The target is CRISPR-associated endoribonuclease Cas2 2 from Thermoprotei.

Target sequence: MKLLVVYDVSDDSKRNKLANNLKKLGLERIQRSAFEGDIDSQRVKDLVRVVKLIVDTNTDIVHIIPLGIRDWERRIVIGREGLEEWLV

Starting minibinder sequence: MEEIREAAREVVRRRRRLQRALERGEEGGALRRIIRQFADALNKLMAVQKEARREYSPGEIRAALAFFREQS

This is the structural model for those sequences.
């Protein structure tokens, strides 16, 4: 499954920890706050767990976006309330 | 509030471009560039929304973006 992960994490330490975990899961950085790559569906659950452990849901947000034609509606958003509602 | 709408329009525009590229079977550097452009638009929107929350409630921001949710 090809995924794009885009995030806004305020704390430098937490941001570095998230980036390191994304690399461990086989994702590659494509820019400052975005990772892309192929992972299997089993490891998506691991990704969600890791994000929830690191991210402060009051200040941070993470978008986990499948890059299939029909997978957009299956995206996972973790974090700030306002950003969860708008993504189309 | 106009900044949020403008950033959201850009996200919608870049998402549609990405969808068309995936439908065409685009690969390699061209696809990577399109993915990066979409990610940039998302990052910009997240930053603009974060700043707007200093002046507006989550409900007001949600209402301003409702139009773009319907276009997906």

All structures and binding effects described here are computed, not measured.

Trial 1 combines Arg15→Glu in the binder's helix 1 with Leu42→Gly in helix 2, and is predicted to destabilize the complex severely. In the starting design, which remains the reference, Arg15 lies against target Trp72 and Val88 and hydrogen-bonds to the latter's backbone, while Leu42 covers target Val6. The variant cannot be placed reliably. Reversing a charge or stripping a hydrophobic side chain could each account for that.

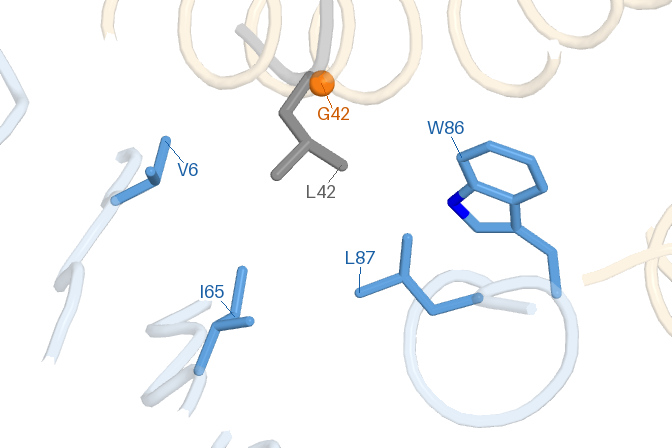
Leu42→Gly overlaid on the reference pose, with the old side chain gray, the new residue orange and target Val6, Ile65, Trp86 and Leu87 blue. Dashes in these pictures mark polar contacts in a single prediction; the text counts only contacts that most of the models share.

Trial 2, Pro58→Lys in helix 3, underperforms the reference in silico by a wide margin. Pro58 has no consistent target partner and the variant has no dependable pose, so contacts do not explain the result. Proline may help define the start of this helix.

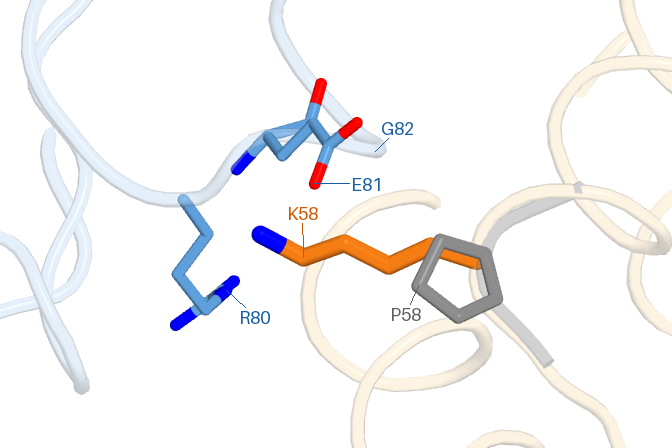
Pro58→Lys overlaid on the reference pose near target Arg80, Glu81 and Gly82.

Trial 3 makes Leu18→Val in helix 1, leaving predicted binding about the same. Both side chains only graze target Leu67. Elsewhere, the binder gains packing with target Gln31 and Leu4 but loses contacts with Ile65, Ile61 and Ser10, shifts that may cancel out. The change is not kept.

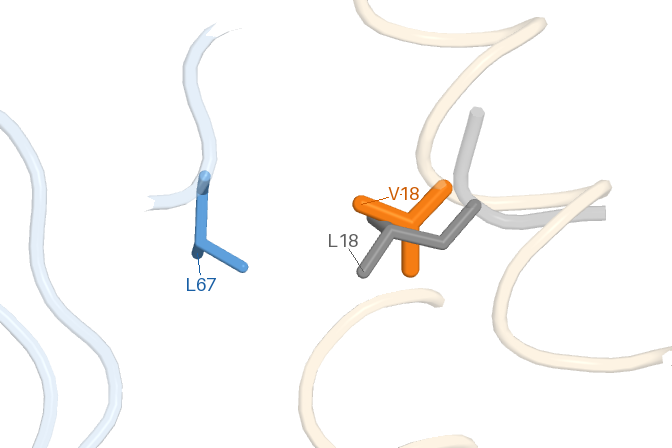
Leu18→Val beside target Leu67.

In trial 4, Glu23→Lys in helix 1 is predicted to diminish binding sharply. Glu23 rests against target Ile69, whereas the lysine variant finds no convincing placement. No salt bridge to the target is lost, so the cause is unclear; another positive charge may be unwelcome on this arginine-rich helix.

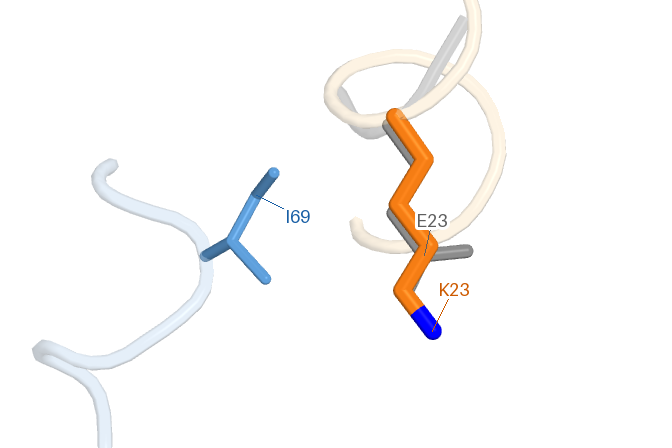
Glu23→Lys superimposed on the reference beside target Ile69.

Trial 5, Arg62→His in helix 3, performs on a par with the reference in silico and is not adopted. Arginine forms a salt bridge with target Glu85, while histidine makes no lasting contact. That bridge therefore appears dispensable, as exposed ion pairs often are.

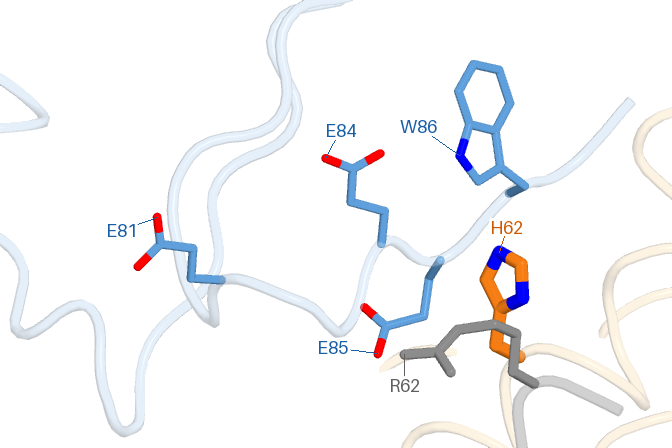
Arg62→His near target Glu81, Glu84, Glu85 and Trp86.

Trial 6 pairs Arg15→Phe in helix 1 with Ile35→Tyr in helix 2, and the complex is predicted to be far less stable. Ile35 normally fits against target Leu4 and Leu67, where a bulky, polar-tipped ring may not fit. Phenylalanine's side chain, meanwhile, cannot hydrogen-bond to the backbone of target Val88 as arginine's can. The variant lacks a trustworthy pose, and neither change can be singled out.

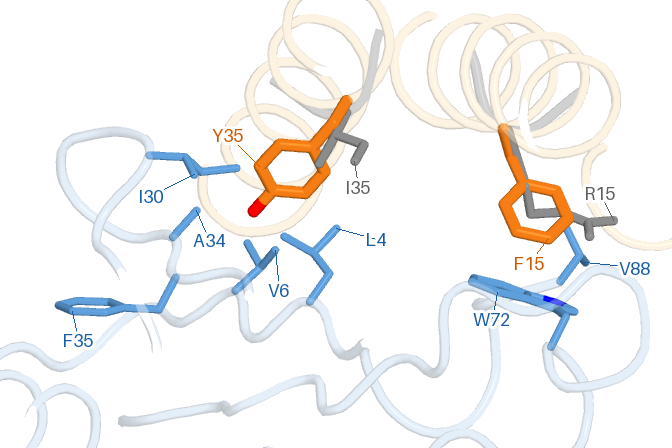
Ile35→Tyr and Arg15→Phe overlaid on the reference pose near target Leu4, Val6, Ile30, Trp72 and Val88.

Trial 7 introduces Leu42→Phe and Arg62→Ala, which together are predicted to diminish binding greatly. No reliable arrangement replaces the old contacts with target Val6 and Glu85. Since the salt bridge is expendable in trial 5, crowding by phenylalanine against the target's strand is the likelier cause, though alanine is not tested alone.

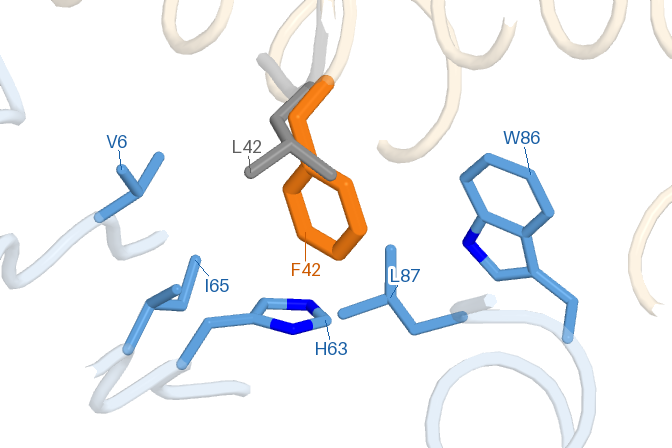
Leu42→Phe superimposed on the reference among target Val6, His63, Ile65, Trp86 and Leu87.

With Gln49→Ala in helix 2 and Arg62→Asn in helix 3, trial 8 underperforms heavily in silico. Gln49 leans on target Leu83 in the reference, and the variant settles into no clear pose. Alanine may be too short to support that target loop, although asparagine at binder position 62 could also contribute.

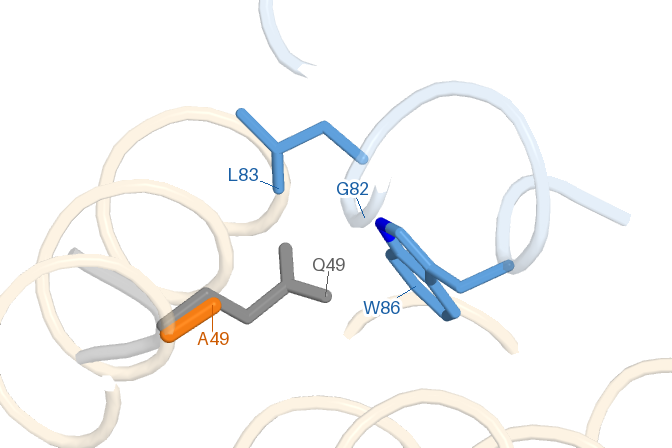
Gln49→Ala overlaid on the reference pose near target Gly82, Leu83 and Trp86.

Trial 9 makes Asn43→Met and Lys50→Arg, both in helix 2, and is predicted to stabilize the complex. Asn43 only brushes the target, whereas the longer, nonpolar methionine packs against its Val6, Arg32 and Ser33. Arg50 keeps the salt bridge to target Asp8, loses the hydrogen bond to Ser10 and sits near the like-charged Arg80. Binder Arg36 and Asp40 also gain packing with target Gln31, and binder Ala39 with target Leu4. Better filling at position 43 is a plausible explanation, but the changes are not separated. Both enter the new reference.

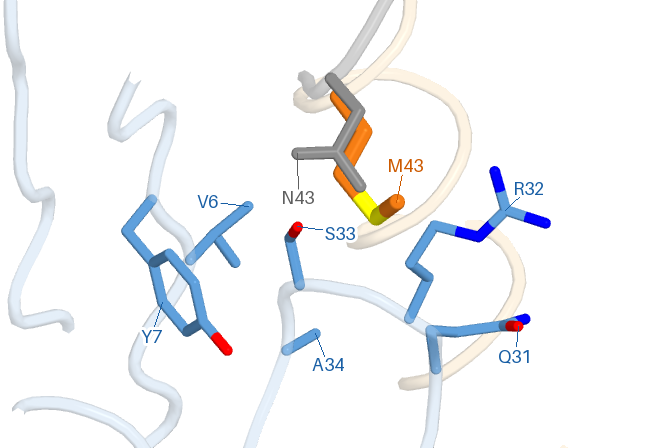
Asn43→Met among target Val6, Tyr7, Gln31, Arg32, Ser33 and Ala34.

In trial 10, Ile35→Asn and Leu42→Asn are predicted to destabilize the complex markedly. In the reference, Ile35 contacts target Leu4, Glu36 and Leu67, and Leu42 contacts target Val6 and His63. The variant has no credible placement, probably because burying polar amides against this largely hydrophobic surface is costly.

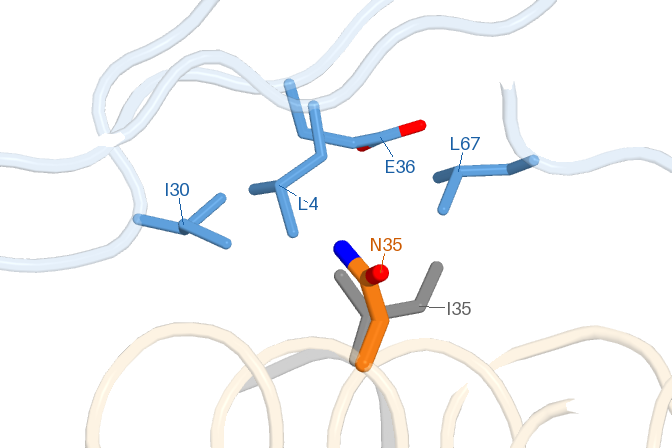
Ile35→Asn superimposed on the reference near target Leu4, Ile30, Glu36 and Leu67.

Trial 11 combines Leu22→Asn in helix 1 with Arg53→Glu in helix 2 and greatly underperforms in silico. Asn22 trades leucine's packing against target Leu67 for a hydrogen bond to its backbone and a contact with Ile69. Glu53 turns a like-charge pairing with target Arg80 into a salt bridge. However, the binder shifts, losing contacts from its Ala8, Ile35 and Arg36 to target Trp86, Leu4 and Ile30, respectively. The new polar interactions apparently cannot compensate.

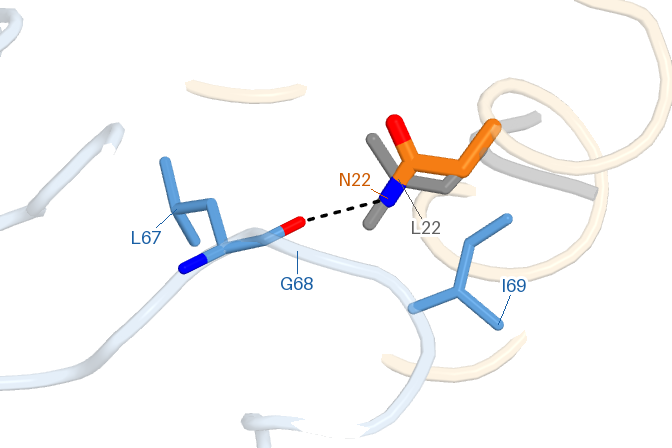
Leu22→Asn beside target Leu67, Gly68 and Ile69.

Trial 12, Gln19→Leu in helix 1, is predicted to diminish binding drastically. Gln19 has no persistent contact with the target, and the variant's placement is uncertain, so the contacts offer no explanation.

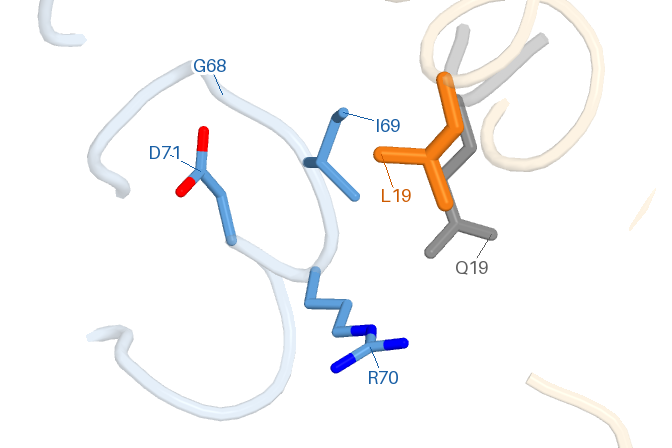
Gln19→Leu near target Gly68, Ile69, Arg70 and Asp71.

Trial 13 makes Phe38→Asn in helix 2, and a large destabilization is predicted. The phenyl ring spans target Leu4, Ile65 and Trp72; with asparagine, no well-defined complex emerges. A small polar side chain presumably leaves this hydrophobic patch poorly covered.

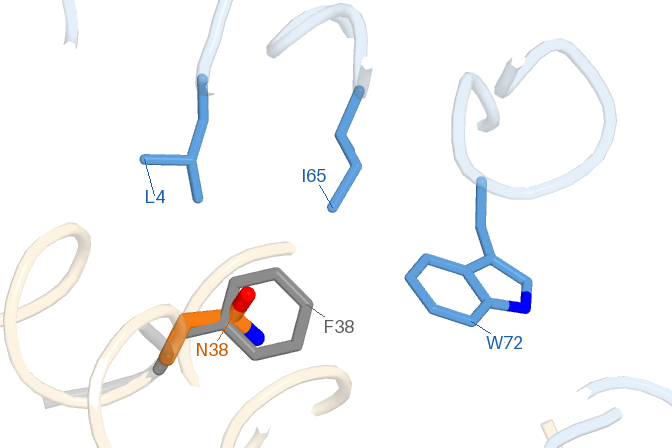
Phe38→Asn overlaid on the reference pose among target Leu4, Ile65 and Trp72.

In trial 14, Asp40→Ser in helix 2 is predicted to boost binding. Serine gives up aspartate's packing against target Gln31 but keeps a hydrogen bond to it, and binder Arg36 gains a backbone hydrogen bond to the same residue. A smaller, neutral side chain may let the helix sit more comfortably there. This variant becomes the reference.

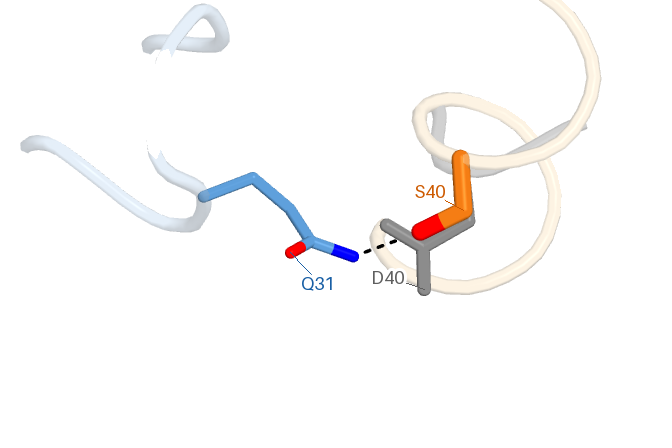
Asp40→Ser beside target Gln31.

Trial 15 places Gly59→Glu and Gln71→Leu in helix 3 and underperforms the reference in silico. Neither position holds a target contact before or after. Binder Met43 loses its packing with target Arg32, which suggests an indirect effect without showing which change is responsible.

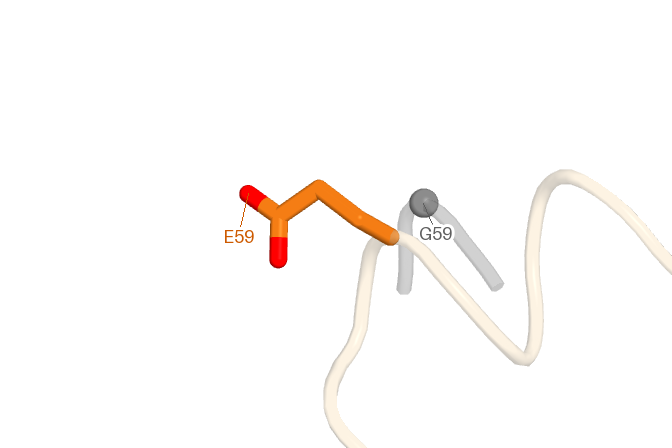
Gly59→Glu, with no target residue near enough to draw.

Trial 16, Leu45→Phe in helix 2, is predicted to diminish binding. Leucine sits against target Leu83, while phenylalanine meets Glu84 and Leu87 instead. Binder Arg36, Met46 and Arg53 lose packing with target Gln31, His63 and Arg80, respectively, so the larger ring may disturb the fit along the helix.

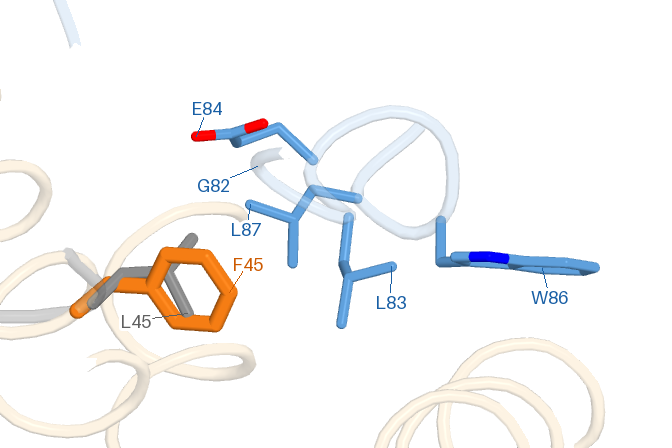
Leu45→Phe among target Gly82, Leu83, Glu84, Trp86 and Leu87.

Trial 17 pairs Leu22→Val in helix 1 with Leu65→Val in helix 3, and is predicted to destabilize the complex. Val22 contacts target Gly68 and Ile69 in place of Leu67, while Val65 keeps target Trp86 and adds Leu83. Binder Met43 and Met46 lose packing with target Arg32 and His63, and binder Gln49 loses a hydrogen bond to target Arg80. Valine's shorter reach and poorer fit in helices could matter at either site.

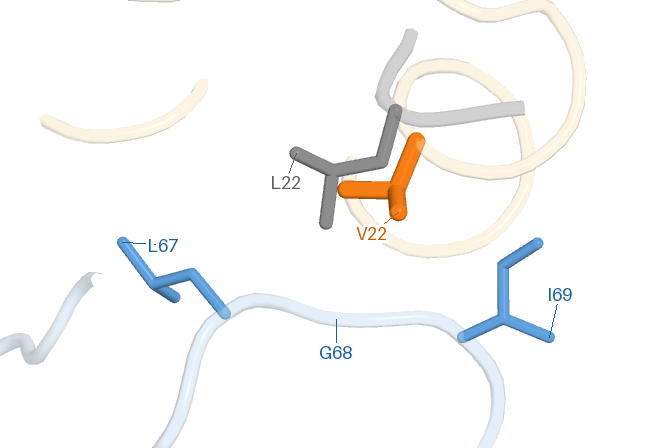
Leu22→Val beside target Leu67, Gly68 and Ile69.

The best design is that of trial 14, which carries Asp40→Ser, Asn43→Met and Lys50→Arg and far outperforms the starting design in silico.

Final sequence: MEEIREAAREVVRRRRRLQRALERGEEGGALRRIIRQFASALMKLMAVQREARREYSPGEIRAALAFFREQS

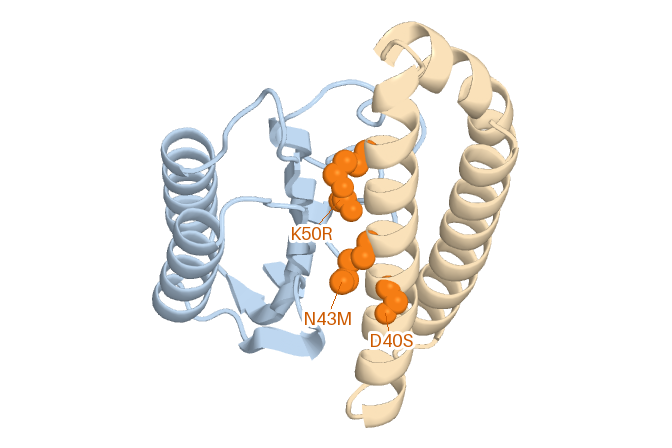
The final complex, with the target pale blue, the binder pale orange and side chains that differ from the start as orange spheres.

The predictions favor a binder whose helix 2 lays hydrophobic side chains across the target's strands: Ile35 and an aromatic Phe38 around target Leu4, and Leu42, Met43 and Met46 around target Val6. Beside this core, they favor a small, neutral hydrogen-bonding residue at binder position 40, facing target Gln31, and every reference keeps a positive residue at position 50, facing target Asp8. Against the target's loops, the favored design retains Arg15 on target Trp72, Leu22 on Leu67, Glu23 on Ile69, Leu45 and Gln49 on Leu83, and Leu65 on Trp86.

They argue against polar residues or glycine in the core, larger rings at binder positions 35, 42 and 45, and shorter side chains at 22, although much of that evidence comes from paired changes. They also disfavor lysine at 23 or 58 and leucine at 19, so even a position without an evident target contact is not necessarily free to change.